Mutations in an antibody Fv directed at a Paenibacillus hydrolase

Target, from a Paenibacillus Zn-dependent hydroxyacylglutathione hydrolase: MTAREMHAQEVAMKAIDREELFILDVRNPSDFEEWKIEGRNFQLLNIPYFDLIDGVEEILDQIPSELEVLVVCAKEGSSIMVADMLAEQGRSVAYLKGGMKAGANILYR

Starting antibody Fv: VH: QVQLKQSGPGLVQPSQSLSITCTVSGFSLTDYIVHWVRQSPGKGLEWLGLIYPKGRTSYSPAFISRLSISEDNSKSQVFFKMNSLQADDTAIYFCARWNQEDFPGGLDYWGQGTSVTVSS VL: DIVMTQSQKFMSTTVGDRVSITCKASQNIGNNLAWYQQKPGQSPKLLIYSASSRHTGVPDRFTGSGSGTDFTLTISNMQSEDLADYFCQQSYQFPSITFGGGTKLEIK

Here is the predicted structure of the unmutated complex.
Amino acid sequence: MTAREMHAQEVAMKAIDREELFILDVRNPSDFEEWKIEGRNFQLLNIPYFDLIDGVEEILDQIPSELEVLVVCAKEGSSIMVADMLAEQGRSVAYLKGGMKAGANILYR
Amino acid sequence: QVQLKQSGPGLVQPSQSLSITCTVSGFSLTDYIVHWVRQSPGKGLEWLGLIYPKGRTSYSPAFISRLSISEDNSKSQVFFKMNSLQADDTAIYFCARWNQEDFPGGLDYWGQGTSVTVSS
Amino acid sequence: DIVMTQSQKFMSTTVGDRVSITCKASQNIGNNLAWYQQKPGQSPKLLIYSASSRHTGVPDRFTGSGSGTDFTLTISNMQSEDLADYFCQQSYQFPSITFGGGTKLEIK
């Protein structure tokens, strides 16, 4: 299985519509602390990509199996890698097209 | 601004140890992987190893028996130590920052290099 | 280990020319390839990441192309400041990364 692409407009609409979404942010801790995607019914988890290079098996118990998981990084490289790992573990997964940098115009705040 | 500044000796005797300190500024060692790479006329650029945030390391199999990388985040320093140097270890040694988030797969900032000559 | 081969160690060129530098991986690495420029006495500088994306500030006359095993760095409208050594690097087997042997551009 491979992860699907999600665009910032879809994320913004999910936030407006108060949909549930689980966001795995794989950016470094300083970037996550500075700003992050938020929504009333969104769940956020920061696990930097460098903790996941050897796989995602050890963190699967923190990842819900009944929600779509959106993986984000600054651009796309790390998020696609981690999203594909999660998809191989049976999760419903997407990655944010263009990452946090491309999505900032719509999602910041 | 991002900088990696290297220190260490230029001339080392055979069988001695090499120690290089890479002092970083403009970023935190809690956010970025730092690689060590050397460059010699005979072998070109060779990857030696790296240190992750939180101090975990990975070493090239060719160097793992004699290479140690560590860090002191409070001083913004990465330490490189290689034992049992021989003549073919003569090279320029670099530390370099891995920036997967902005430039996937790239080493975006390099230290100035430490030229090391191994001779008796 | 993935071996990165730059078969052209030296290339002669002139200002204004189009130059293509090749890099071959010993196995499929997807787009996990970077290019570096190194001038005498200097550290390498990142030019291209992800096979075809330019690093910040790199002029658009530098173009990376290819995927899989065969990669090319093309310099259009060669400038005198482009005379340097050029290295490719794979990241497919991260944390293990390997570099090509380099290609040195020289004036004819």

The site is largely helical. It includes a polar stretch from Asn28 to Glu33, a hydrophobic patch of Tyr49, Phe50 and Ile53 bordered by Asp51 and Asp54, and the basic residues Lys75 and Lys101. Antibody residues are labelled heavy or light and numbered sequentially along each chain. All structures and outcomes are computed, so statements about binding are a model's predictions rather than measurements. Each trial mutates the best design so far, the incumbent, and is compared with it.

1. Heavy P53Y is predicted to be strongly deleterious. The original proline, in CDR-H2, packs against target Phe50, whereas the tyrosine variant cannot be placed reliably on the target. A compact ring that also constrains the loop may suit this position better than a bulky aromatic.

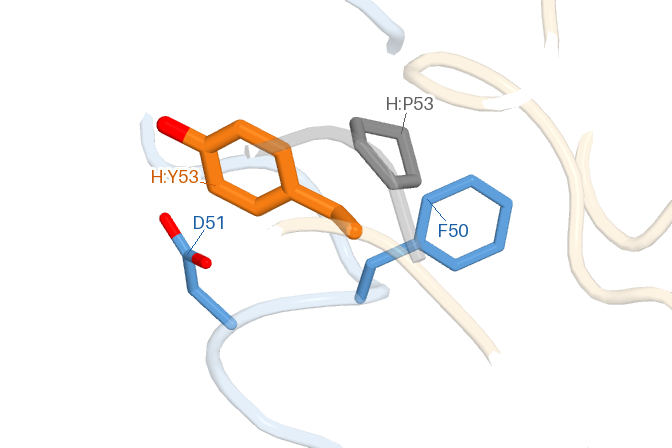
Heavy P53Y beside target Phe50 and Asp51, with the old side chain gray, the new one orange and the target's residues blue. These views use one predicted model apiece and draw its polar contacts as dashes; the discussion ignores those that don't recur across predictions.

2. Together, heavy P53D, K54L and P104G are expected to reduce affinity sharply. They remove the proline against target Phe50 and the lysine paired with target Asp51, and may loosen CDR-H3, where Pro104 has no stable target contact. No dependable complex emerges, and the contributions cannot be separated.

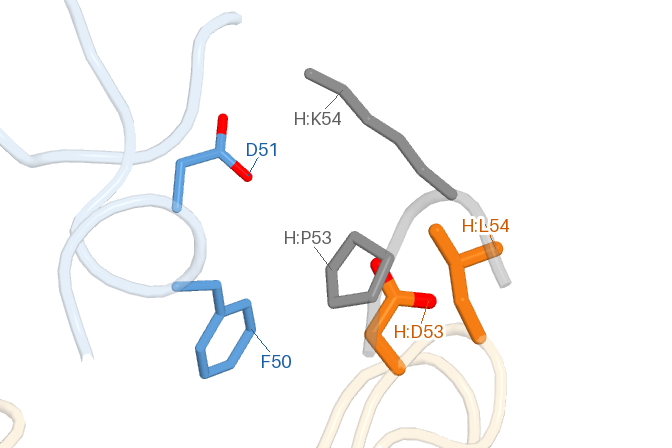
Heavy P53D and K54L near target Phe50 and Asp51.

3. Heavy P53L is predicted to be highly deleterious. Leucine could in principle offer target Phe50 a nonpolar surface, yet the binding mode becomes uncertain. Taken with the tyrosine result, this suggests that proline's shape or backbone constraint matters beyond hydrophobicity.

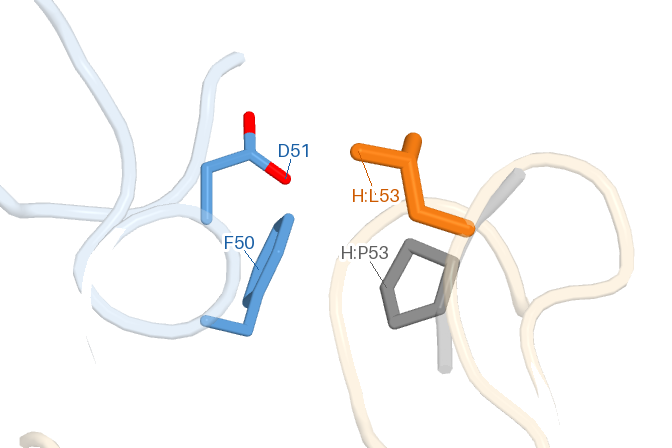
Heavy P53L, laid onto the incumbent's pose, with target Phe50 and Asp51.

4. Combining heavy Y52F with light N32Y and S96N is expected to reduce affinity. Heavy Tyr52 in CDR-H2 rests against target Ile53, while the light residues, in CDR-L1 and CDR-L3, make no lasting target contact. The variant's placement is unresolved, and no single mutation can be blamed.

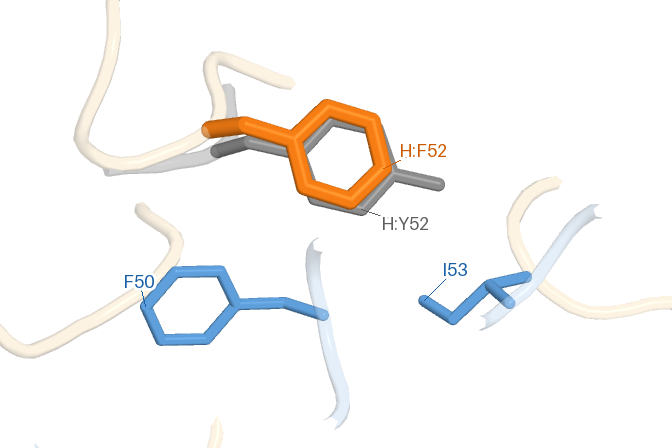
Heavy Y52F next to target Phe50 and Ile53.

5. For heavy Y52K, the predicted effect is neutral. Packing on target Ile53 gives way to a salt bridge with target Asp54. In CDR-H3, heavy Glu101 also gains a salt bridge to target Lys101, and heavy Asp102 packs against target Lys75. The gains apparently offset the loss, and the incumbent keeps its tyrosine.

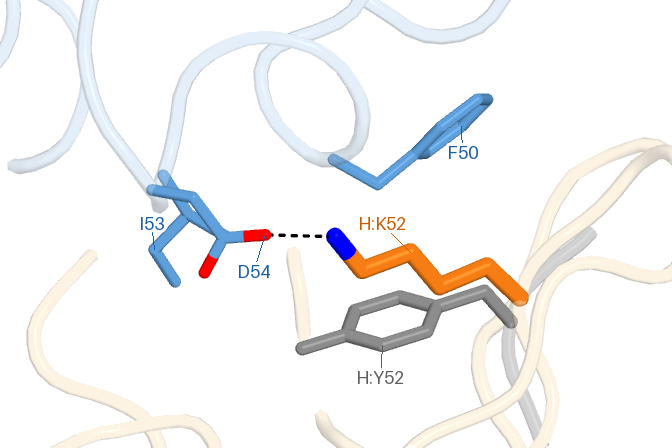
Heavy Y52K among target Phe50, Ile53 and Asp54.

6. Heavy D31V, I33L and E101H are jointly predicted to be very deleterious. In CDR-H1, Asp31 packs on target Asn28 and hydrogen-bonds to the side chain and backbone of target Ser30, while Ile33 meets target Phe50. Valine cannot make those side-chain bonds, which may outweigh any relief from removing heavy Glu101's charge near target Asp31. This is conjecture, as the variant has no well-defined pose.

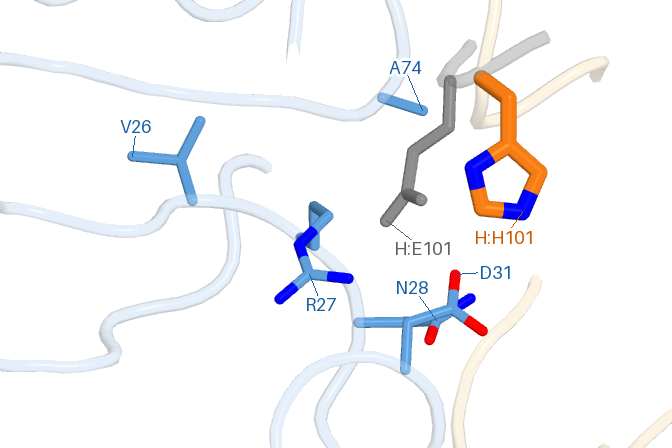
Heavy E101H, overlaid on the incumbent's pose, with target Val26, Arg27, Asn28, Asp31 and Ala74.

7. A large reduction in affinity is expected from light Y49F. This framework tyrosine hydrogen-bonds to target Lys75, and the variant lacks a trustworthy docking. In this design, keeping the bulky ring without its hydroxyl may leave the lysine facing a group it cannot bond with.

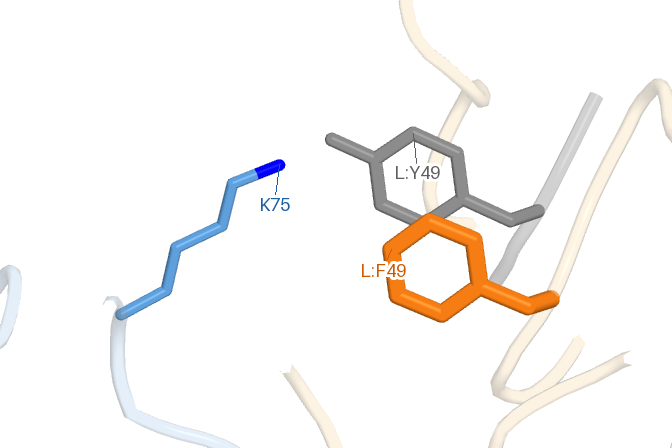
Light Y49F and target Lys75.

8. Heavy R56Y, Q100S and E101M are predicted to be severely deleterious as a set. In the incumbent, Arg56 in CDR-H2 pairs with target Asp54, and Gln100 in CDR-H3 packs on target Tyr49. Losing that charge pair and shortening the glutamine could both contribute, but the variant's geometry is too uncertain to say.

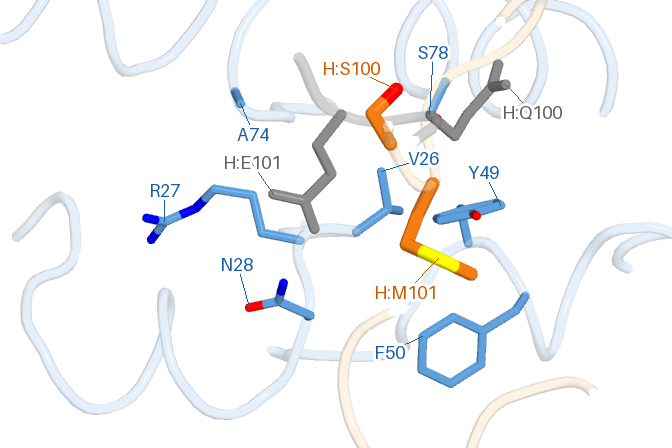
Heavy E101M and Q100S, set on the incumbent's pose, with target Val26, Arg27, Asn28, Tyr49, Phe50, Ala74 and Ser78.

9. Heavy E101R is expected to reduce affinity greatly. Reversing the charge might seem to turn repulsion from target Asp31 into attraction, but no convincing complex forms in the model. Target Arg27 and Lys101 also lie nearby, so the surroundings may favor an acid overall.

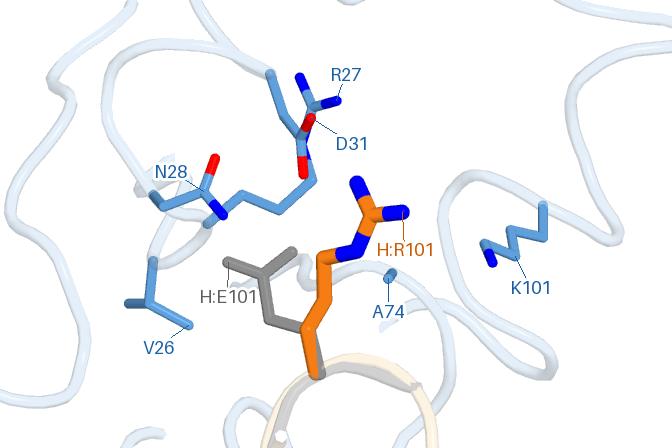
Heavy E101R, superposed on the incumbent's pose, with target Val26, Arg27, Asn28, Asp31, Ala74 and Lys101.

10. Heavy T30R is predicted to be beneficial. The CDR-H1 threonine only grazes target Pro29 and Phe50, whereas arginine hydrogen-bonds to target Ser30 and forms a salt bridge with target Glu33. Its length and charge probably recruit new partners at little cost in existing packing. This variant becomes the incumbent.

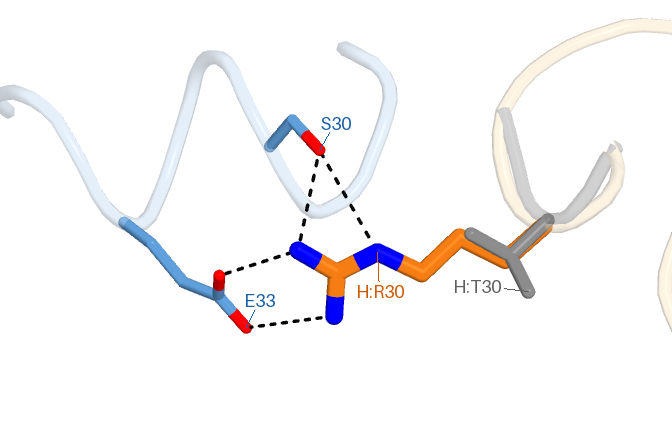
Heavy T30R with target Ser30 and Glu33.

11. Heavy Y52E and R56T with light Y49W are expected to reduce affinity steeply. Heavy Tyr52 now packs on target Phe50 and Ile53, heavy Arg56 pairs with target Asp54, and light Tyr49 bonds to target Lys75. All three are replaced, and the pose becomes unreliable. Making CDR-H2 more negative beside target Asp51 and Asp54 is one plausible cause.

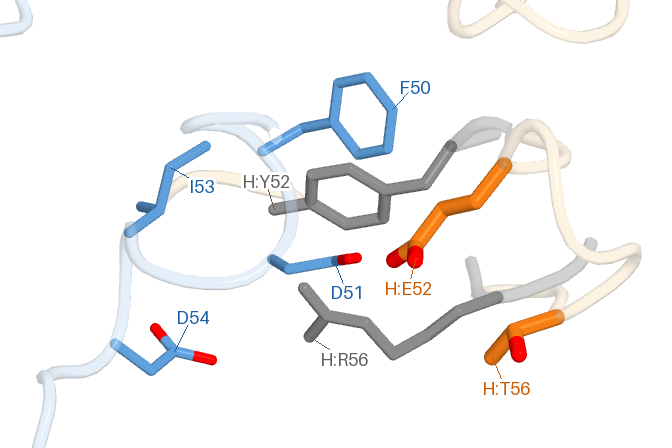
Heavy Y52E and R56T near target Phe50, Asp51, Ile53 and Asp54.

12. The prediction for heavy D31K is strongly deleterious. The aspartate packs on target Asn28 and Ser30 and bonds to the latter's side chain and backbone. Lysine is longer and cannot accept hydrogen bonds through its side chain, which may explain why the model settles on no clear arrangement.

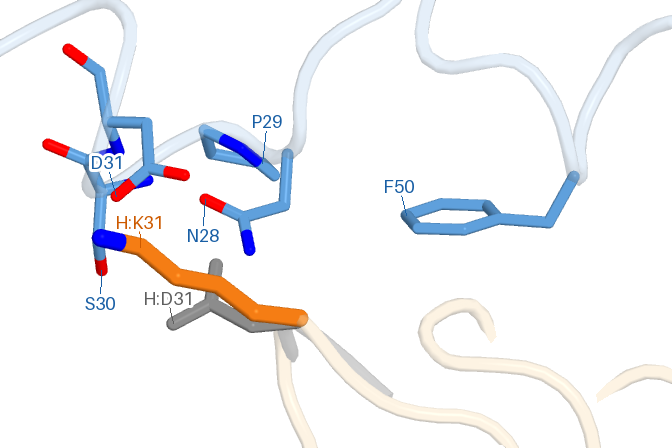
Heavy D31K, placed on the incumbent's pose, with target Asn28, Pro29, Ser30, Asp31 and Phe50.

13. Heavy Y52F and Q100D, with light P95S, are expected to enhance affinity. Heavy Phe52 keeps the packing on target Phe50 but not on Ile53. Heavy Asp100 trades the glutamine's contact with target Tyr49 for a hydrogen bond to target Asn28, despite lying near the like charge of target Asp31. Light residue 95, in CDR-L3, has no persistent target contact before or after, while heavy Phe103 gains packing on target Gly77. CDR-H3 may be better seated, although no mutation can be credited individually. All three pass into the new incumbent.

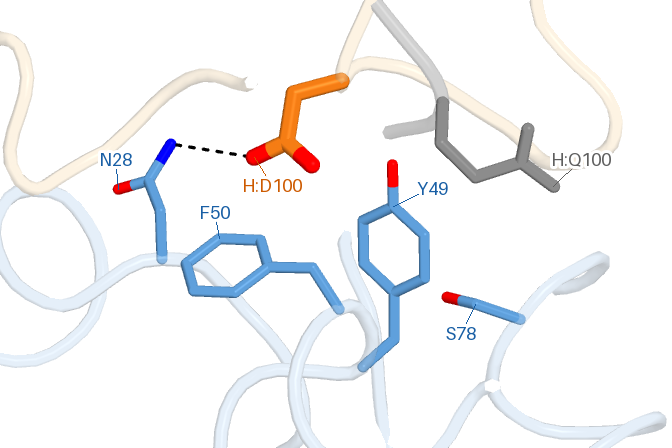
Heavy Q100D with target Asn28, Tyr49, Phe50 and Ser78.

14. Heavy D31M is predicted to be highly deleterious. Methionine could supply packing near target Asn28 but is a poor substitute for the carboxylate that bonds to target Ser30. The variant has no secure placement, suggesting that packing alone is insufficient here.

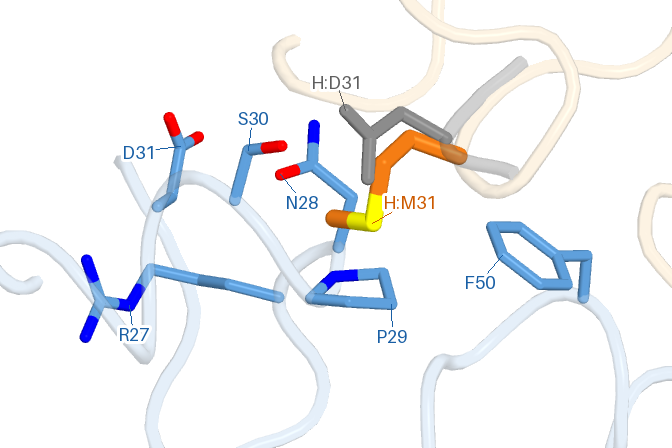
Heavy D31M, laid onto the incumbent's pose, with target Arg27, Asn28, Pro29, Ser30, Asp31 and Phe50.

15. With heavy D31Q, affinity is expected to fall substantially. Glutamine can hydrogen-bond, but it is uncharged and longer than aspartate, and the docking is again indeterminate. The bonds to target Ser30 seem to require a particular reach, charge or both.

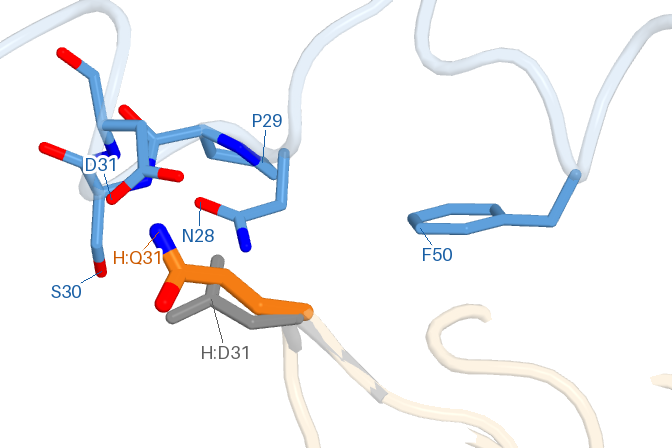
Heavy D31Q, overlaid on the incumbent's pose, with target Asn28, Pro29, Ser30, Asp31 and Phe50.

16. Heavy D31N, R56A and N99I together are predicted to be very deleterious. Asparagine keeps the aspartate's size beside target Ser30 but not its charge, alanine cannot pair with target Asp54, and isoleucine replaces a CDR-H3 residue that merely brushes target Tyr49. No reliable pose results. This fits a need for heavy Asp31 without isolating it.

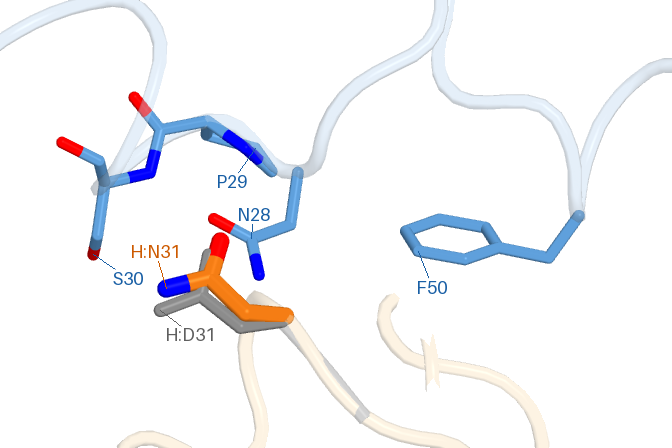
Heavy D31N, set on the incumbent's pose, with target Asn28, Pro29, Ser30 and Phe50.

17. Light Y49V is expected to enhance affinity. By now the tyrosine makes only marginal contact with target Lys75, and valine makes no consistent target contact. The gains appear in CDR-H3: heavy Glu101 packs on target Ala74 and Lys101, and heavy Asp102 forms a salt bridge with target Lys75 while losing a hydrogen bond to the backbone of target Gly77. Removing the ring, which phenylalanine retained in trial 7, may give the lysine room to meet this acid, though the two backgrounds differ. The mutation is kept.

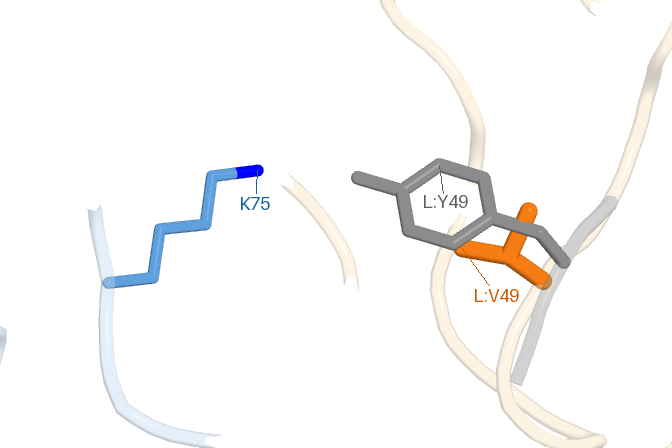
Light Y49V and target Lys75.

The best design overall carries heavy T30R, Y52F and Q100D and light Y49V and P95S. It has a confidently modelled interface and is predicted to bind far better than the starting Fv.

Final antibody Fv: VH: QVQLKQSGPGLVQPSQSLSITCTVSGFSLRDYIVHWVRQSPGKGLEWLGLIFPKGRTSYSPAFISRLSISEDNSKSQVFFKMNSLQADDTAIYFCARWNDEDFPGGLDYWGQGTSVTVSS VL: DIVMTQSQKFMSTTVGDRVSITCKASQNIGNNLAWYQQKPGQSPKLLIVSASSRHTGVPDRFTGSGSGTDFTLTISNMQSEDLADYFCQQSYQFSSITFGGGTKLEIK

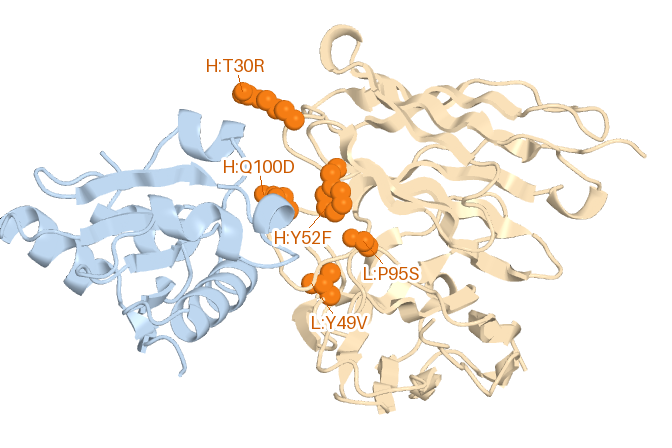
The final complex, with the target pale blue, the antibody pale orange and the side chains that differ from the start as orange spheres.

Against this target, the predictions favor a nonpolar core ringed by matched polar groups. Heavy Ile33, Phe52 and Pro53 cover target Phe50. Heavy Phe103 and light Phe94 meet target Tyr49 and Ile53, with the former also reaching Gly77, Ser78 and Met81. Around them, the preferred residues are heavy Arg30 for target Ser30 and Glu33, heavy Asp31 for target Asn28 and Ser30, and heavy Lys54 for target Asp51. In CDR-H3, heavy Asp100 bonds to target Asn28, while the acids at heavy 101 and 102 pair with target Lys101 and Lys75, respectively. Valine at light 49 is favored in this final setting.

The predictions argue against replacing heavy Asp31 or Pro53, putting arginine at heavy 101, or swapping light Tyr49 for phenylalanine while it bonds to target Lys75. Every variant lacking heavy Arg56 also fares poorly, but each carries other mutations, and its salt bridge to target Asp54 is not among the final contacts, so its importance remains uncertain.